# Mutating a nanobody against a Marinitoga ArsR/SmtB transcription factor

The target is an ArsR/SmtB family transcription factor from Marinitoga.

Target sequence: MKNLLYKWGDIIFEKDVEKLANVFSVLGSPIRIKILSLLLERPYCVNHISKSLNISQPLASQHLKSLKENGFVICERDAQRIRYKISSEEFKEFLNKLISEIKKLEVIK

The site is mostly helical, with hydrophobic side chains among charged and polar ones. The binder is a nanobody (VHH).

Starting sequence: QVQLQESGGGLVQPGGSLRLSCTASESISSLHAVGWYRQISGKERELVARIHILIGVLDYSDSVKGRFTITRDNTKNTVYLQMNSLKRGDTAVYYCNALRISGSSNEDIWGQGTQVTVSS

Predicted complex (target, then binder):
């Protein structure tokens, strides 16, 4: 039975099911999705993210910390500022594909 | 490839108003962001106003905040820039820009530009 999970586009074992569930749990926040959407364009500092989303800097930092701890974003130093960026090209491609497919779904429309 | 057509530029007196339109050849719902930049003669192209399509965030440059309003009409694939209280310093070529993100690639798509001239 476990081998039946291998055909969900990638190989899925029971440990991969738990990983997948954790990924969706972290991404299941409107605020974190909005942060990631901004970062698809380019790296941004906390100030910019906070201002753009009209949320407090502590709240933006809390969500960025959660994203960073789960490997979705990384920090880069730009002179005296810390900017956040999408952690990898692979994750950027995943996010873009996810957004594209969600826009096509009639069920969620 | 997405193409953008601007309209609505022209000559206006200080204090007047204009409305620019930018129509995309594809659904703007598929784009990451759509907005307006301008190039004042002798200067670099600068952001005027931008709407982030998915999350609805609006960005305005400080020089136009409170005077310009960006809106969209998804049924017409059109983004509008309402420009009120125009000043001589707003004279520029205004370009529509769309950001399309595909895979890991960011693509900026530019319209041809429309001249706005504020003169007495």
């Amino acid at each position: 039975m476990k081998n039946l999970l291998y055909k969900w586009g990638d190989i899925i074992f029971e440990k991969d099911v738990e990983k997948l569930a954790n990924v969706f749990s972290v991404l299941g926040s409107p605020i974190r999705i909005k942060i990631l959407s901004l970062l698809l364009e380019r790296p941004y500092c906390v100030n910019h993210i906070s201002k753009s989303l009209n949320i407090s800097q502590p709240l933006a930092s809390q969500h960025l910390k959660s994203l960073k701890e789960n490997g979705f974003v990384i920090c880069e130093r730009d002179a005296q500022r810390i900017r956040y960026k999408i952690s990898s090209e692979e994750f950027k491609e995943f996010l873009n594909k996810l957004i594209s497919e969600i826009k096509k779904l009639e069920v969620i429309k | 490839q997405v193409q953008l057509q601007e309209s609505g530029g022209g000559l206006v007196q200080p204090g007047g108003s204009l409305r620019l339109s930018c129509t995309a050849s594809e659904s703007i719902s598929s784009l990451h962001a759509v907005g307006w930049y301008r190039q004042i003669s002798g200067k670099e192209r600068e952001l005027v106003a931008r709407i982030h399509i998915l999350i609805g965030v609006l960005d305005y440059s400080d020089s136009v905040k409170g005077r310009f309003t960006i809106t969209r009409d998804n049924t017409k694939n059109t983004v509008y820039l309402q420009m009120n209280s125009l000043k001589r310093g707003d004279t520029a070529v205004y370009y529509c820009n769309a950001l399309r993100i595909s895979g890991s690639s960011n693509e900026d798509i530019w319209g041809q530009g429309t001249q706005v001239t504020v003169s007495s």

Numbering runs sequentially along each chain, not by an antibody scheme. At the start, the binder's CDR1 meets target S37, L40 and K103. CDR2 rests against target K34, S37, L38, S52 and I99 and forms a salt bridge with E41, while CDR3 covers target L40, E41, E89, K92 and N96.

All structures and binding outcomes here are computed predictions, not experimental measurements.

## 1. G to F at position 103

This CDR3 mutation is computed to be strongly unfavorable against the starting design. The backbone of binder G103 hydrogen bonds to target N96, whereas the mutant cannot be placed reliably on the target. The loop may need glycine's small size or flexibility. The start remains the running best.

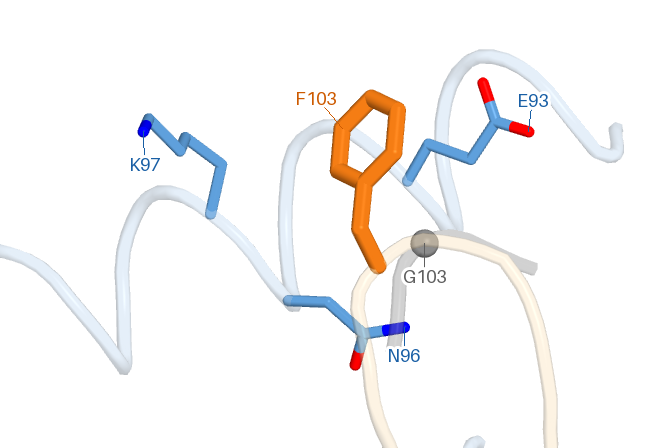
G to F at position 103 near target E93, N96 and K97, with the old side chain gray, the new one orange and target residues blue. Throughout, dashed lines are the polar contacts of just the one model drawn; the description keeps to bonds found in a majority of the models.

## 2. L to F at position 54

The mutant is computed to be favorable and becomes the running best. In CDR2, both leucine and phenylalanine lie against target I99. Since the partner is unchanged, the larger ring plausibly covers this hydrophobic spot more fully.

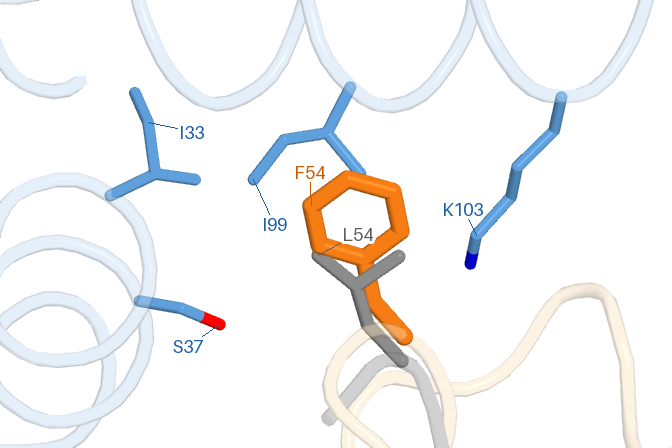
L to F at position 54, with target I33, S37, I99 and K103.

## 3. L to I at position 58 and S to R at position 102

Together these mutations are computed to be favorable, and both carry forward. Position 58 in CDR2 has no lasting target contact with either side chain, and position 102 in CDR3 only grazes target N96 before and after. Elsewhere, binder H52 gains a hydrogen bond to target E41. The benefit may be indirect, and neither mutation can be credited alone.

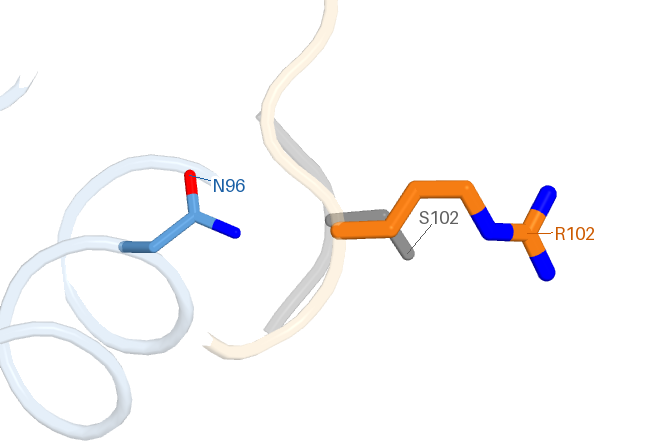
S to R at position 102, with target N96.

## 4. I to Q at position 55 and V to T at position 57

This CDR2 pair is computed to be unfavorable and is dropped. Binder I55 nestles against target K34, S37 and L38, but glutamine keeps only K34. Binder V57 rests on target S52, while threonine merely brushes S52 and L53. Hydrogen bonds appear from binder D59 to target H48 and from the binder G103 backbone to target N96, but they seem not to repay the lost packing.

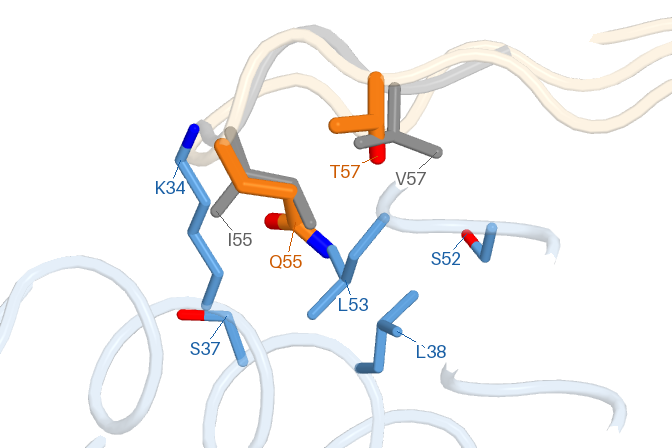
I to Q at position 55 and V to T at position 57, with target K34, S37, L38, S52 and L53.

## 5. A to S at position 33 and V to T at position 57

The combination is computed to be favorable, so both mutations join the running best. In CDR1, binder A33 has no persistent contact, and serine just reaches target E41. Binder T57 again skims target S52 and L53. Binder R50 gains a hydrogen bond to target Y44, as does the binder G103 backbone to target N96.

The threonine is shared with mutant 4, which suggests that glutamine was the liability there, although none of these mutations is tested alone.

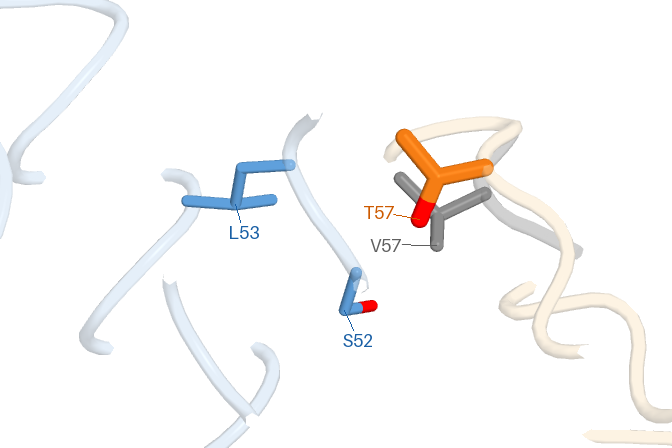
V to T at position 57, with target S52 and L53.

## 6. S to D at position 104

Aspartate at this CDR3 position is computed to be unfavorable, and serine stays. Binder S104 sits against target E89 and K92, hydrogen bonding to E89 and, through its backbone, to K92. Aspartate keeps the backbone bond but brings a negative charge close to target E89 and E93. Repulsion probably outweighs a new salt bridge between binder D62 and target K51.

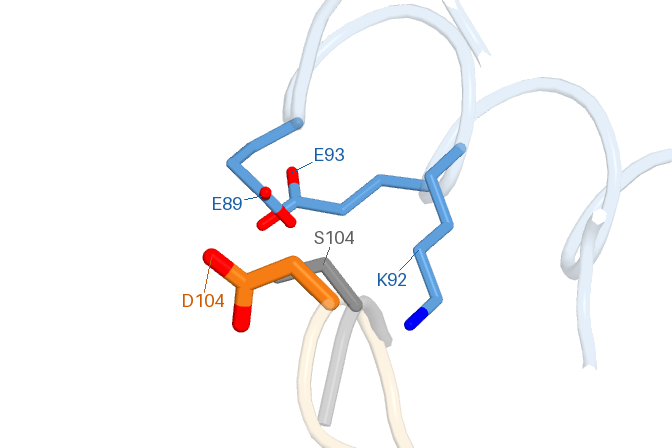
S to D at position 104, with target E89, K92 and E93.

## 7. I to W at position 55

The mutation is computed to be highly unfavorable and is discarded. Binder I55 fits against target K34 and L38, while the tryptophan mutant has no dependable predicted placement. The indole ring may be too large for that space.

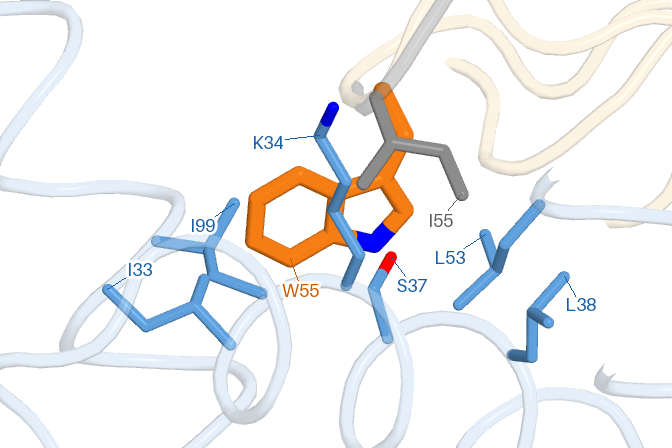
I to W at position 55, laid onto the earlier design's pose, with target I33, K34, S37, L38, L53 and I99.

## 8. T to N at position 57 and S to F at position 104

This mutant is computed to be unfavorable by a wide margin, and neither mutation is kept. Binder N57 replaces threonine's faint contacts with a hydrogen bond to the backbone of target S52. Binder F104 lies on target E89 and E93 without serine's hydrogen bonds to E89 and K92, and binder G103 loses its bond to target N96. A nonpolar ring among carboxylates is a plausible cause, though asparagine may contribute.

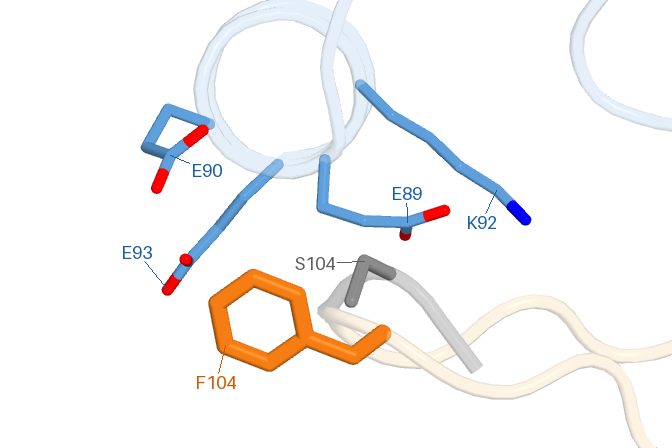
S to F at position 104, with target E89, E90, K92 and E93.

## 9. I to L at position 101 and G to H at position 103

These CDR3 mutations are computed to be strongly unfavorable and are set aside. Binder L101 keeps isoleucine's packing against target L40 and N96 but loses its backbone hydrogen bond to N96. Binder H103 gives up glycine's bond to N96 as well, only grazing target E93 and N96. Binder S104 also loses its hydrogen bonds to target E89 and K92 and its packing against K92. The pattern suggests a displaced loop and agrees with mutant 1, without clearing the leucine.

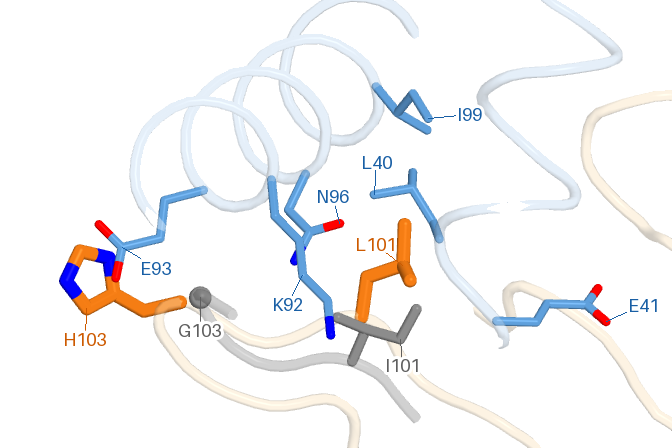
I to L at position 101 and G to H at position 103, with target L40, E41, K92, E93, N96 and I99.

## 10. F to L at position 54 and D to R at position 59

The pair is computed to be very unfavorable, leaving the running best unchanged. In that design's CDR2, F54 contacts target I99 and I102, and D59 hydrogen bonds to target H48 and S52. The mutant yields no trustworthy complex for comparison. Since the starting design forms a predicted interface with L54, suspicion falls more on the arginine, but its effect is not isolated.

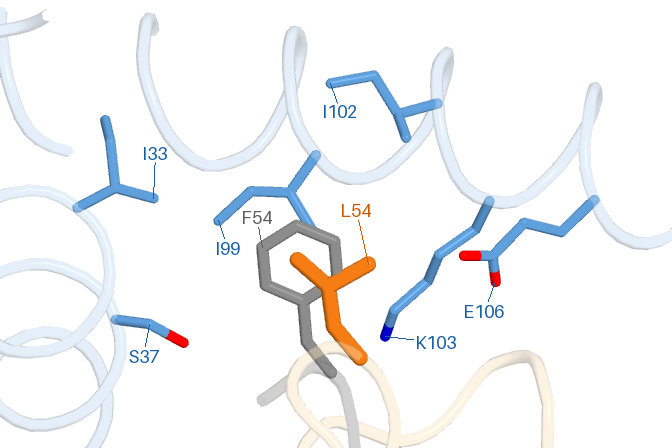
F to L at position 54, with target I33, S37, I99, I102, K103 and E106.

## 11. H to R at position 52

Arginine at this CDR2 position is computed to be favorable and enters the running best. Binder H52 touches target L38 and hydrogen bonds to E41. Arginine keeps the L38 contact, lies along E41 and forms a salt bridge with it, so a long, positive side chain appears to suit this spot.

Binder H32 also gains packing and a hydrogen bond with target E41, and binder F54 reaches target I33. The improvement comes despite lost hydrogen bonds from binder R50, D59 and G103 to target Y44, S52 and N96, respectively.

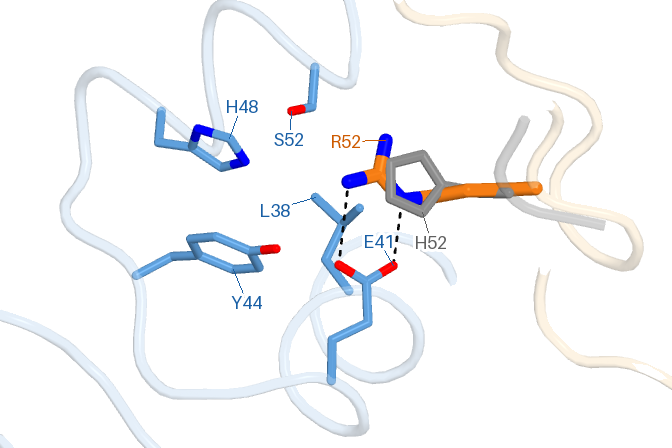
H to R at position 52, with target L38, E41, Y44, H48 and S52.

## 12. F to Y at position 54 and N to W at position 106

The mutant is computed to be strongly unfavorable and is not carried forward. Binder F54 rests on target I33 and I99, while N106 in CDR3 hydrogen bonds to target K92 and the backbone of L40 and E41. No reliable arrangement is predicted after mutation. A hydroxyl in a hydrophobic patch, a bulky ring in place of a well-connected amide, or both could be responsible.

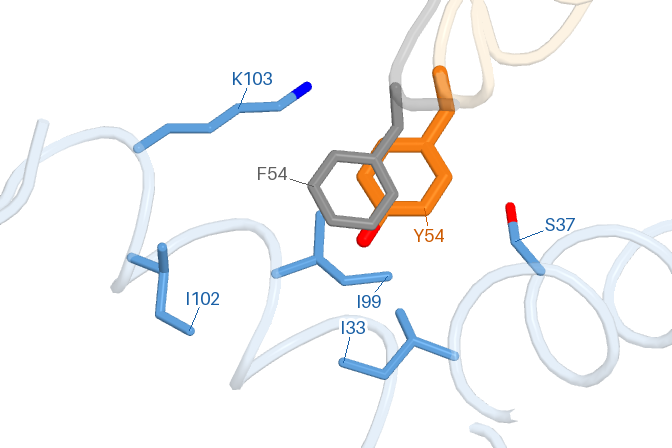
F to Y at position 54, with target I33, S37, I99, I102 and K103.

## 13. L to F at position 99

This CDR3 mutation is computed to be highly unfavorable, so leucine remains. Both side chains lie against target E41, and that contact does not explain the result. Elsewhere, binder S29 and I101 lose their backbone bonds to target K103 and N96, and binder S104 comes off target E89. Binder H32 gains contact with target S37, and binder G103 regains its bond to N96. The larger ring may be shifting the whole interface.

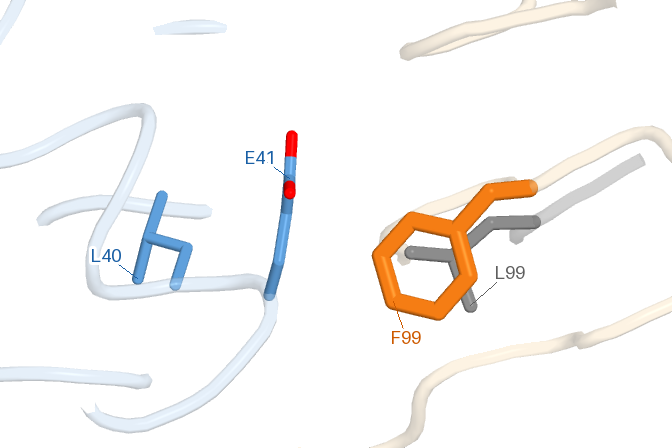
L to F at position 99, with target L40 and E41.

## 14. S to D at position 29

The mutation is computed to be about neutral, and the running best keeps serine. Either CDR1 residue hydrogen bonds to target K103 through its backbone, which may be why the side chain matters little.

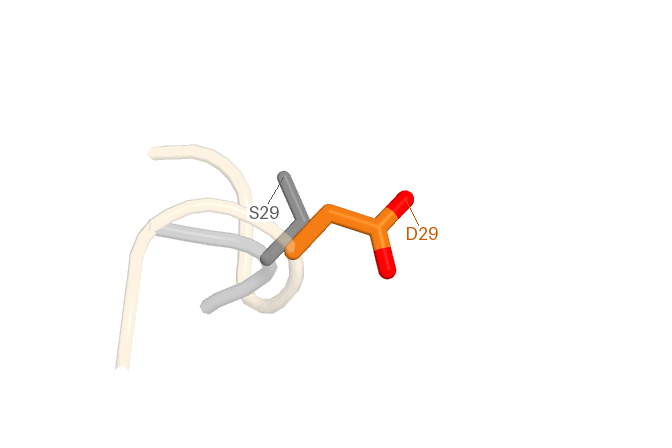
S to D at position 29, with no target residue near enough to draw.

## 15. R to F at position 102

This exchange is computed to make little difference, and arginine is retained. Binder R102 only brushes target N96, and phenylalanine has no consistent contact. The side chain appears peripheral to the interface.

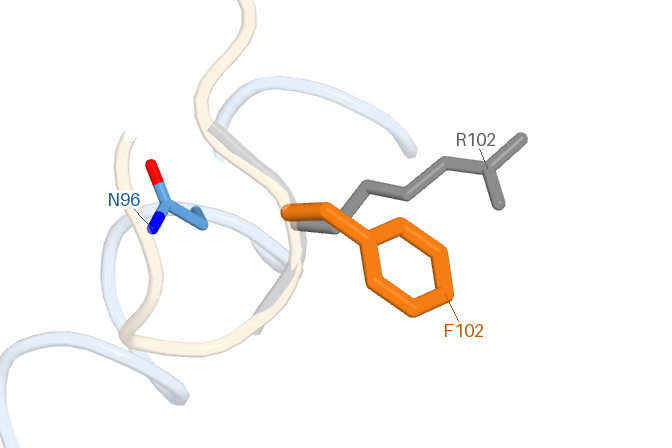
R to F at position 102, with target N96.

## 16. I to L at position 55 and S to N at position 104

Jointly, these mutations are computed to be strongly unfavorable, and both are dropped. Binder L55 keeps isoleucine's contacts with target K34 and L38 and adds S37 and L53. Binder N104 gains hydrogen bonds to target E89 and E93 and keeps the backbone bond to K92, though it no longer packs against K92. Binder F54 picks up target S37, while binder R52 loses its packing against target E41. These contacts do not explain so large a decline.

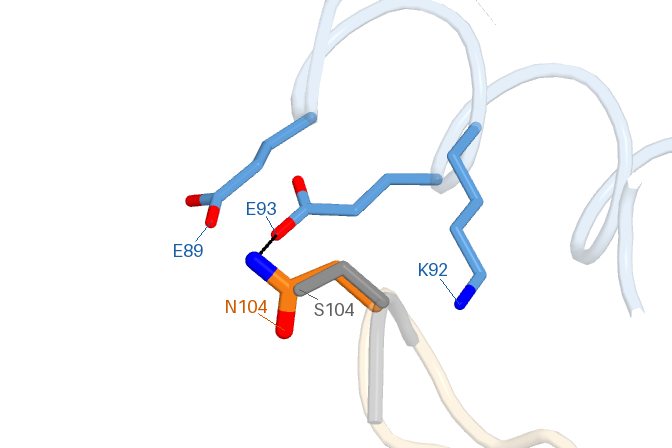
S to N at position 104, with target E89, K92 and E93.

## The overall best design

Mutant 11 is the overall best, computed to be far more favorable than the start, with a confidently predicted interface. It carries A to S at position 33, H to R at position 52, L to F at position 54, V to T at position 57, L to I at position 58 and S to R at position 102.

Final sequence: QVQLQESGGGLVQPGGSLRLSCTASESISSLHSVGWYRQISGKERELVARIRIFIGTIDYSDSVKGRFTITRDNTKNTVYLQMNSLKRGDTAVYYCNALRIRGSSNEDIWGQGTQVTVSS

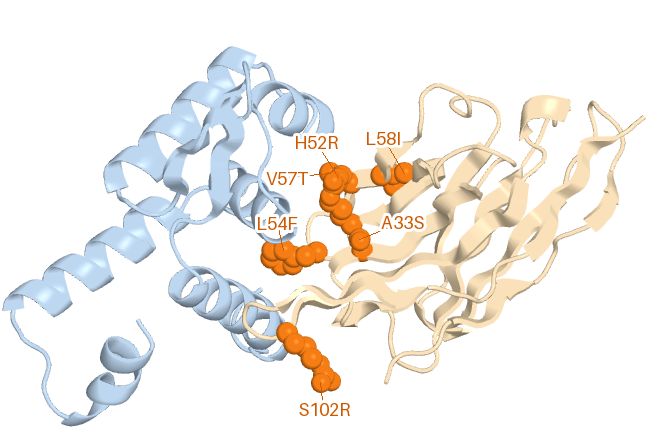
The whole final complex, with the target pale blue, the binder pale orange and the side chains that differ from the start as orange spheres.

## What this target wants from a binder

The predictions favor a positive charge at target E41 and closely fitted hydrophobic packing nearby. The clearest gains, each from a single mutation, are arginine at binder position 52, against target L38 and E41, and phenylalanine at 54, against target I33 and I99. Isoleucine is preferred at binder position 55, on target K34 and L38, and leucine at 99, on target E41. In CDR1, H32 engages target L40 and E41, and the backbone at 29 bonds to target K103.

In CDR3, the predictions favor keeping I101 against target L40 and N96, glycine at 103, a small uncharged serine at 104 beside target E89, K92 and E93, and the hydrogen-bonding N106. Binder positions 29 and 102 tolerate the substitutions tried.

The predictions argue against aromatic bulk at binder positions 55, 99 and 103, and against negative charge at 104. Arginine at 59, phenylalanine or asparagine at 104 and tryptophan at 106 are also suspect, though seen only in paired mutations. Added contacts alone do not guarantee better predicted binding.